A site made mostly of loops and small residues poses a chemical problem: a binder finds few large side chains to grip, and any backbone it covers gives up hydrogen bonds to water. The site here, on a Big-1 domain-containing protein from Lentzea, was of this kind.

Target sequence: MPVLAVVATSTTASACGAFCTGTALEARPASGTPLTLEAVLTSDGSPVAGGRVAFYTRATGPTGGEEGRLIAQATTDSSGVARHVVQRGEQALAYEGATLNGYQARFDNLDELNGVRYCSSSADGSLRG

Starting 63-residue minibinder: GARARFARLRRALSEVAWRNFESDLRFLRENPERLGRLSRRQRRVFREPFGLTVAQLRGIVAL

Folding the sequences together gives this model.
Amino acid sequence: MPVLAVVATSTTASACGAFCTGTALEARPASGTPLTLEAVLTSDGSPVAGGRVAFYTRATGPTGGEEGRLIAQATTDSSGVARHVVQRGEQALAYEGATLNGYQARFDNLDELNGVRYCSSSADGSLRG
Amino acid sequence: GARARFARLRRALSEVAWRNFESDLRFLRENPERLGRLSRRQRRVFREPFGLTVAQLRGIVAL
């Protein structure tokens, strides 16, 4: 079986629509001091600048359910990179009773961007403990 | 029927897939003539992941 590239990105056929241009989103492993979240937005292999990316926690809540809370939003630059610095590090993302499992980047474009209507996409990323 | 099929899709699809489908529905409701002019690729977008024929899609758009 050919191995898919082991990358912290998610692209599915269900992320494409009939009236939008497909996108791919990569959620890089979070790194640095202070902790930095990065997502890369592309379409047909080319960077998409000006895209609004939202970063959410991925957590298991007190009752065992999967939960996500908005961390921040960022706009992709000319290289397609959206970046957010979590000033107080991973501890700022924690909340009582939850187990933090990572983050998710979401690109949710319901309107045209630079004259193109892009499809929404998302990707899961890891956090550093 | 169309209402039941719509509800099943809402429950079955991931958040992103649903948002892309919802966006397509909004476009088709604003441009209903396009239902008669779907390209082969566009028909495949509804058929393969959602199991929808054009007739079934038309029923959902009409809701």

All structures and outcomes below were computed, and none was tested by experiment.

The binder initially met the target's Gly17-Ala18-Phe19 loop mainly through its second and fourth helices. The second also reached target Ala15, Asp108, Arg117 and Cys119 through Ser121. Each variant was built on and compared with the reference, the best design up to that point, and its edits were kept only if it became the new reference.

Carrying S23D and D24L, the binder was predicted to bind far more weakly than the starting design, and no reliable complex emerged. Binder Ser23 had hydrogen-bonded to target Arg117, and binder Asp24 to the backbone of target Ala18 and Phe19. A leucine side chain cannot form such bonds, which may explain the loss.

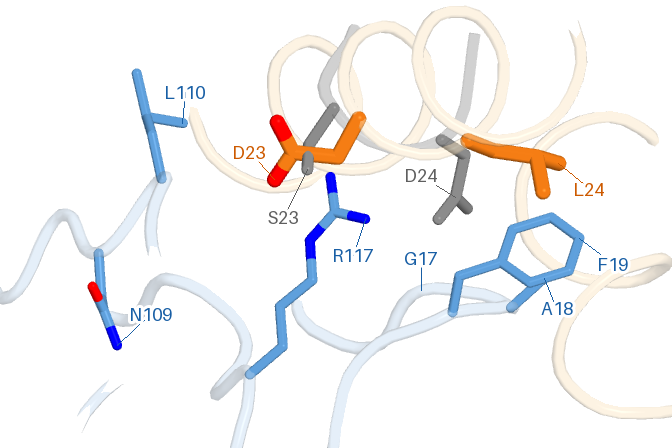
S23D and D24L overlaid on the earlier pose near target Ala18, Phe19 and Arg117, with old side chains gray, new ones orange and target residues blue. These views use one predicted model apiece and draw its polar contacts as dashes; some don't hold up in repeat predictions, and the text doesn't count them.

The binder was next changed by N20G and L28E, and severe impairment of modelled binding followed. Its placement became uncertain. Glycine removed the side chain that had bonded to the backbone of target Ser120, while glutamate put a charge where leucine had touched target Phe19. Either could have been costly.

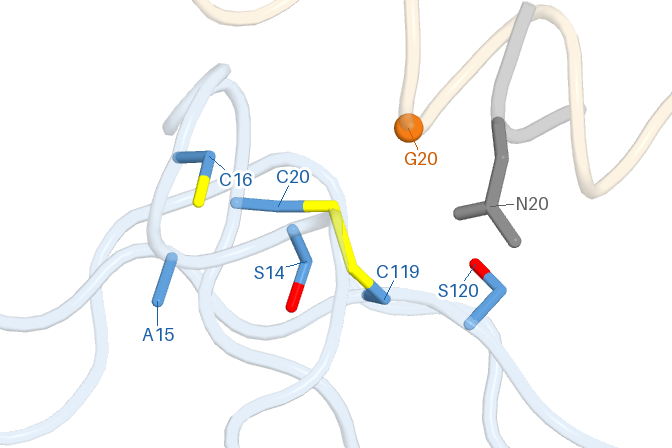
N20G near target Ala15, Cys119 and Ser120.

In terms of predicted binding, V16T with R19L was an improvement, and this variant became the reference. Binder Thr16 stayed against target Ser120 and Ser121 but lost valine's contact with Ala15. Binder Leu19 rested on target Asp108 without arginine's salt bridge. That bridge was apparently dispensable, perhaps because water competes well for exposed charges.

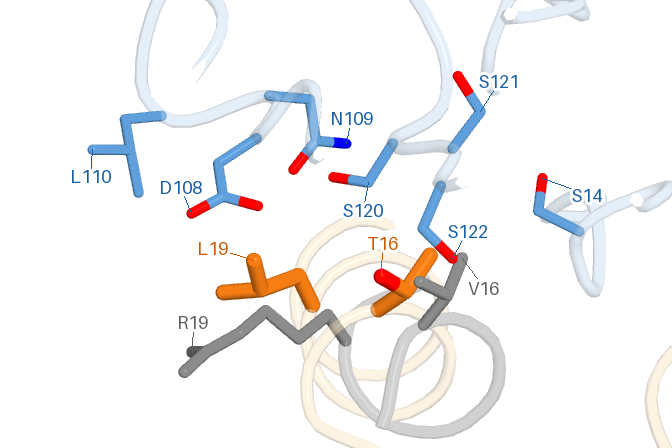
V16T and R19L near target Asp108, Ser120 and Ser121.

T16L and L19H rendered the binder far less potent than the reference in the prediction. Binder Leu16 reached target Ala15 as well as the serines, but binder His19 only grazed target Asp108, Leu110 and Ser120. Looser packing at 19 or excess bulk at 16 may have been responsible.

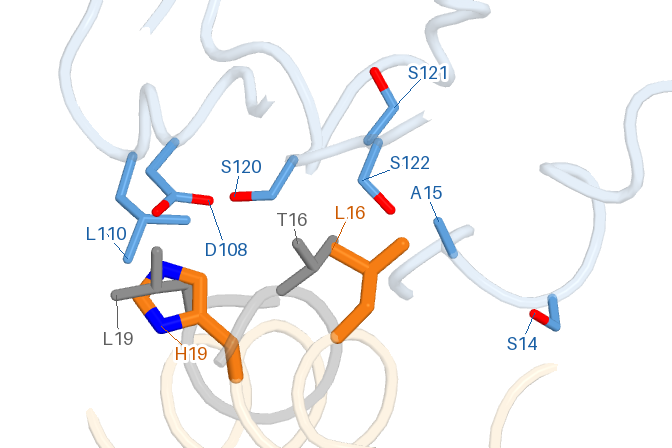
T16L and L19H near target Ala15, Asp108 and Ser120.

With N20H and F46H, the binder was expected to be weaker than the reference. Binder Asn20 had bonded to the backbone of target Ala15 and Ser120, whereas histidine bonded to that of Thr23, and neighboring contacts shifted. Binder His46 scarcely reached target Ala18 and lost Phe19. The binder seemed to have slid into a poorer fit.

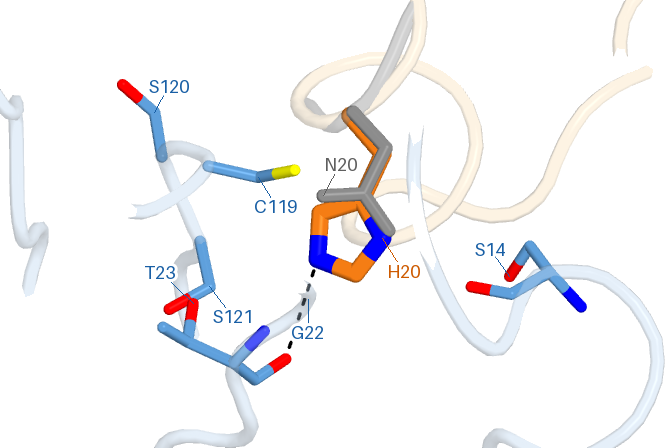
N20H near target Gly22, Thr23 and Cys119, with the old binder overlaid on the new pose.

The edits D24I and F27W brought a steep fall in computed binding and left no dependable pose. Isoleucine could not reproduce aspartate's hydrogen bonds to the target loop, and tryptophan may have been too large for phenylalanine's place against target Phe19.

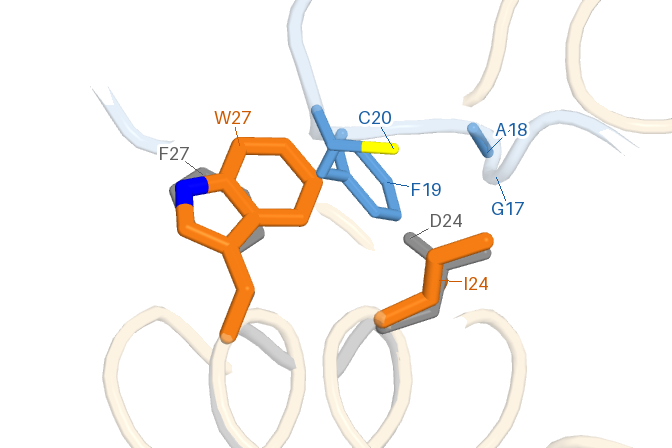
D24I and F27W overlaid on the earlier pose near target Gly17, Ala18 and Phe19.

For predicted binding, G1S with T16V was neither a gain nor a loss, so the reference kept Gly1 and Thr16. Binder residue 1 made no lasting contact either way, and Val16 lay against target Ser120 through Ser122. Since valine and the similarly shaped threonine seemed interchangeable, the earlier gain probably owed more to R19L.

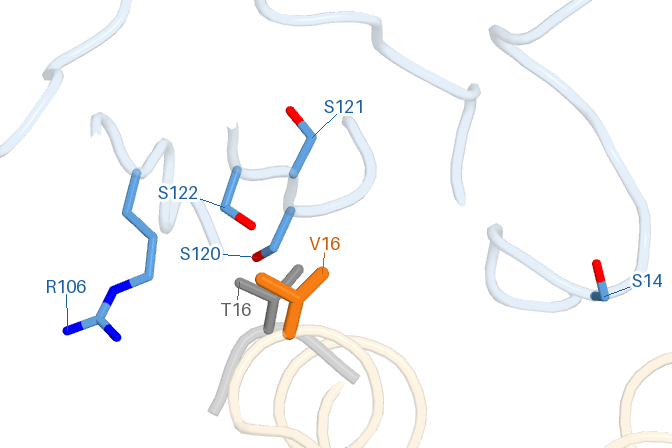
T16V near target Ser120, Ser121 and Ser122.

A17N and L38P lowered the binder's expected potency relative to the reference. Binder position 17 lost its faint touch on target Ala15, and proline in the binder's loop gave up leucine's contact with target Phe19. Less cover for that aromatic ring was a plausible cause.

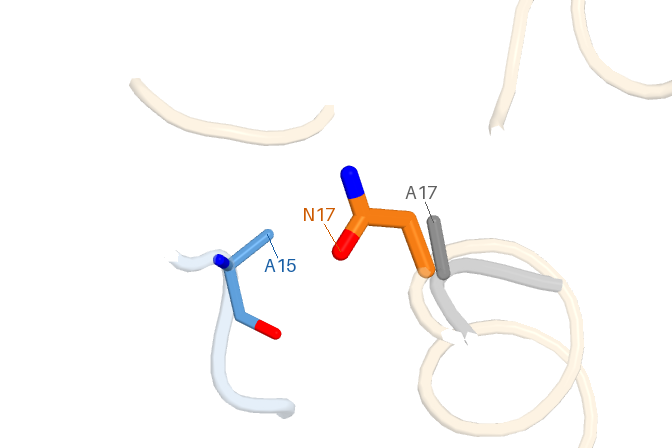
A17N near target Ala15.

Carrying D24N and V45R, the binder was modelled as far weaker, with no settled position on the target. Asparagine keeps aspartate's shape but lacks its charge, which suits backbone NH groups. Arginine, however, may also have crowded target Gly17 and Ala18, where binder Val45 had sat.

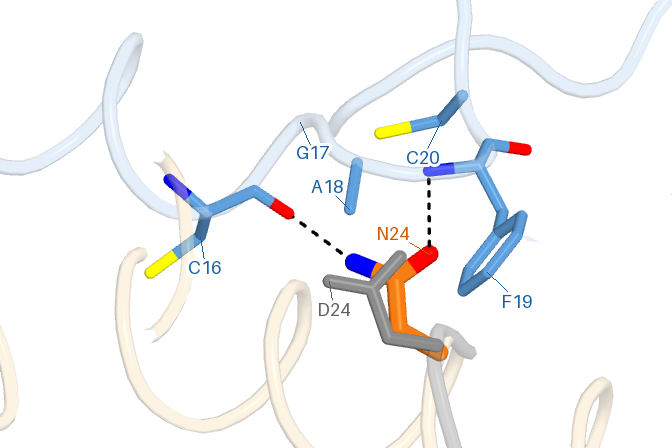
D24N near target Gly17, Ala18 and Phe19.

After F27S and L38F, predicted binding was greatly impaired, and the complex could not be placed with confidence. Both original side chains had lain against target Phe19. A new ring at binder position 38 evidently did not make up for the one removed at 27.

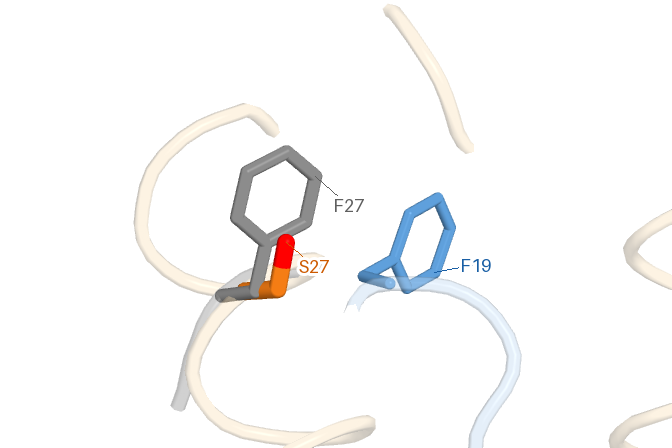
F27S overlaid on the earlier pose near target Phe19.

In computed affinity, D24N with R41Q was a large step backward, again without a trustworthy pose. Binder Asp24 and Arg41 had both hydrogen-bonded to the backbone of target Ala18. Another loss with asparagine suggested that the charge at 24 mattered, although the shorter reach of glutamine at 41 could have contributed.

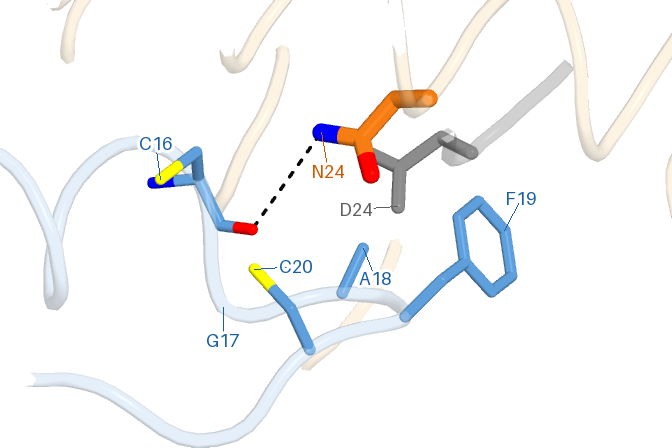
D24N beside the target loop from Cys16 to Cys20.

A17R and P49T made the binder more potent in the prediction, and both entered the reference. Binder Arg17 and Thr49 each settled against target Ala15, which alanine had only brushed and proline had not steadily reached. Binder Asn20 gained contact with target Cys16, and binder Phe50 with target Gly17, though binder Gln42 lost its hydrogen bond to target Ala18. Broader coverage of the loop probably outweighed that loss.

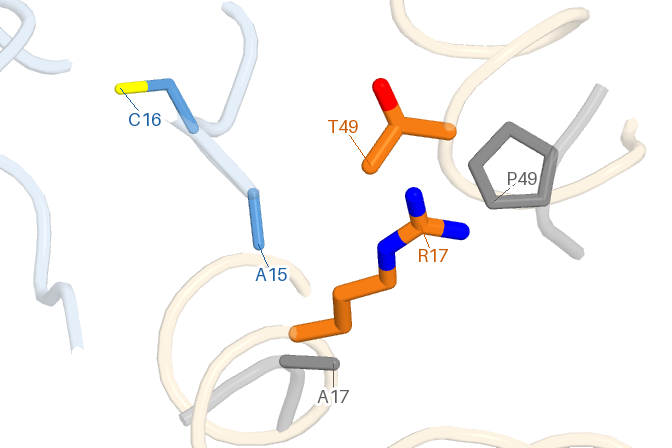
A17R and P49T near target Ala15 and Cys16.

Bearing F27L and F50W, the binder was predicted to be far weaker than this new reference. Binder Leu27 still touched target Phe19, and binder Trp50 still touched target Gly17, but binder Arg41 lost its bond to the backbone of target Ala18. These modest changes did not fully explain so large a drop.

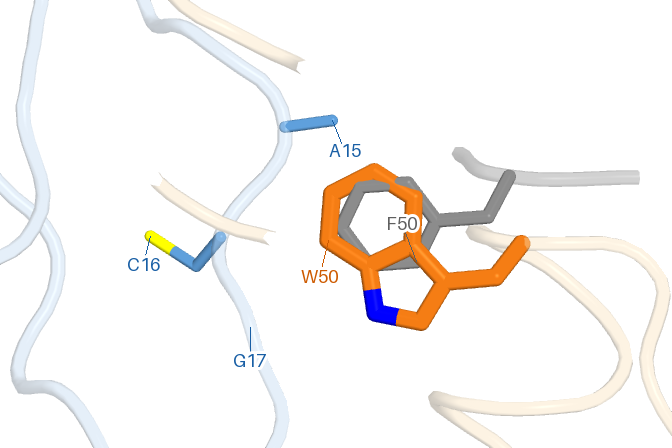
F50W near target Ala15, Cys16 and Gly17.

The binder was then changed by D24P and Q42N. Modelled binding fell sharply, and no credible arrangement remained. Proline could not supply aspartate's hydrogen bonds and tends to distort helices, while asparagine shortened a side chain that had lain along target Ala18 and Phe19.

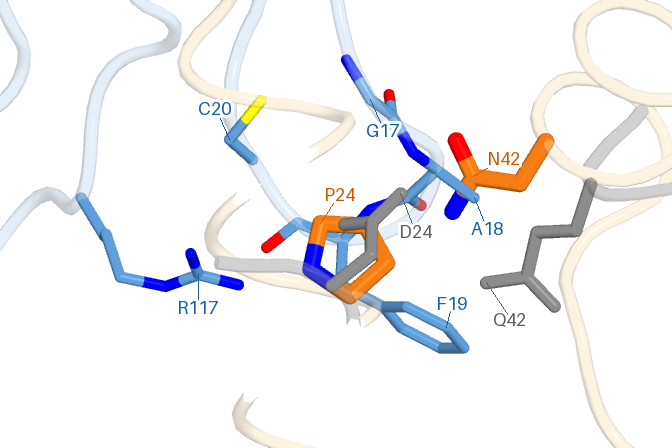
D24P and Q42N overlaid on the earlier pose near target Ala18 and Phe19.

In terms of expected binding, F6K with R34M was an improvement, and both were carried forward. Met34, on the binder's third helix, pressed against target Phe19, which arginine had hardly reached, and binder Leu19 gained contact with target Leu110. Position 6 had no steady contact before or after. Methionine's flexible, nonpolar chain was thus the likelier cause, though it was not tested alone.

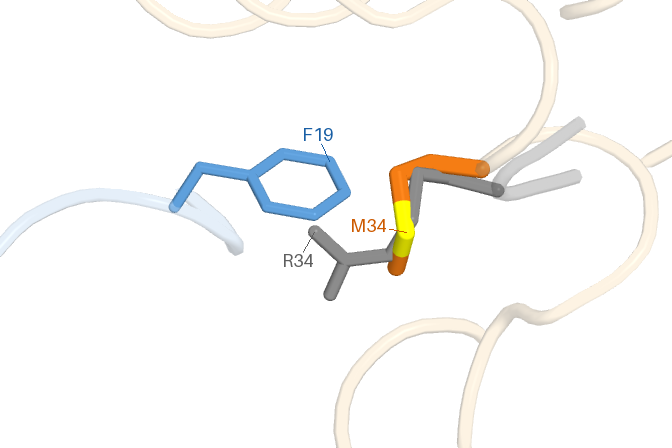
R34M near target Phe19.

R17F and N20G left the binder far less potent than the reference by prediction, with its pose unresolved. Binder Arg17 had rested on target Ala15, and binder Asn20 had bridged the backbones of target Ala15 and Ser120. As with the earlier glycine variant, losing asparagine's bonds and loosening the helix were plausible causes.

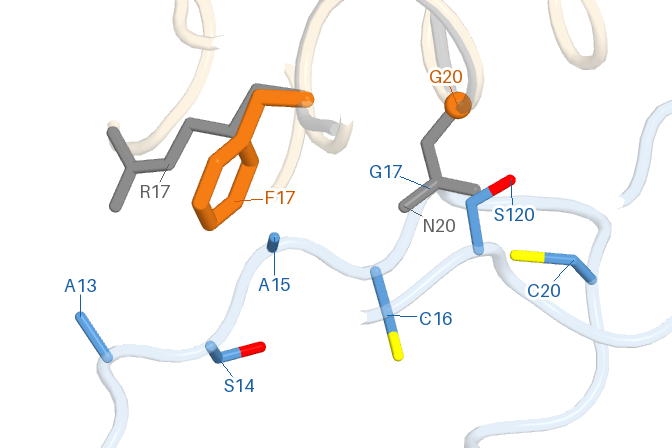
R17F and N20G overlaid on the earlier pose near target Ala15, Cys16 and Ser120.

With N20S and T49W, the binder was computed to be much weaker and found no convincing fit. Serine can hydrogen-bond but was probably too short to span both target loops as asparagine had. Tryptophan may also have overfilled threonine's place beside target Ala15.

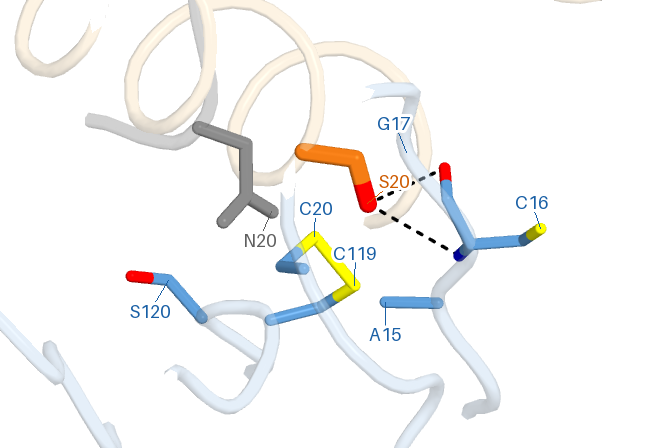
N20S near target Ala15, Cys119 and Ser120.

T16A and R17D led to a large loss of predicted binding. Binder Ala16 kept only target Ser121, losing threonine's contact with Ser120 and hydrogen bond to Ser122, while binder Asp17 no longer held target Ala15. Binder Asn20 also lost its bond to Ala15, and contacts with target Leu110 and Arg117 thinned. Binder Gln42 regained its bond to target Ala18, evidently too little to compensate.

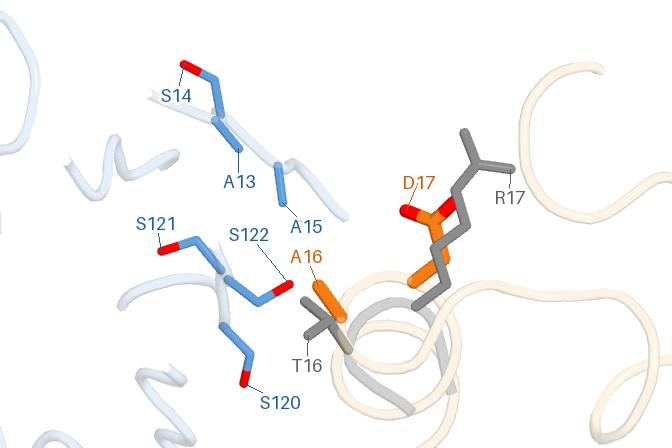
T16A and R17D near target Ala15, Ser120, Ser121 and Ser122.

The best design overall carried F6K, V16T, A17R, R19L, R34M and P49T, and was predicted to bind far better than the start.

Final sequence: GARARKARLRRALSETRWLNFESDLRFLRENPEMLGRLSRRQRRVFRETFGLTVAQLRGIVAL

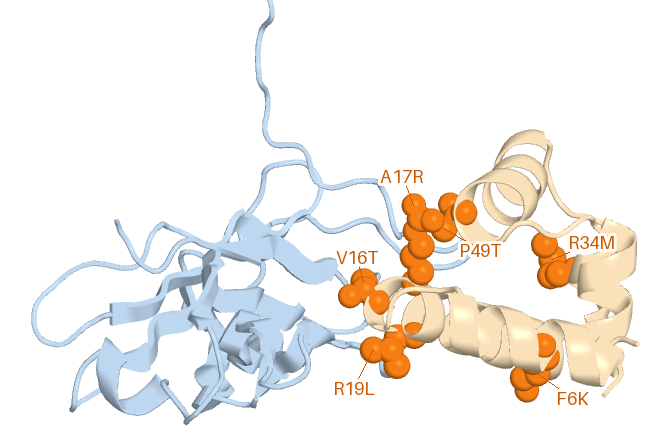
The final complex, with the target pale blue, the binder pale orange and side chains that differ from the start as orange spheres.

The predictions favored a binder that met this target's backbone with short polar side chains: Asp24 for target Ala18 and Phe19, and Asn20 for target Ala15 and Ser120. Around target Phe19 they favored a nonpolar shell of binder Phe27, Leu28, Met34, Leu38 and Phe46. Binder Val45 and Phe50 covered target Gly17, and binder Arg41 bonded to target Ala18.

Toward the edges, the preferred binder had a small branched residue at 16, leucine at 19, and side chains reaching target Ala15 from 17 and 49. Its Arg26 and Glu30 formed salt bridges with target Asp111 and Arg117, though neither was varied. Because edits came in pairs, individual roles remained inferences. The changes to avoid, on these predictions, were replacing Asn20 or Asp24, exchanging Phe27, and putting polar residues or proline into the shell around target Phe19.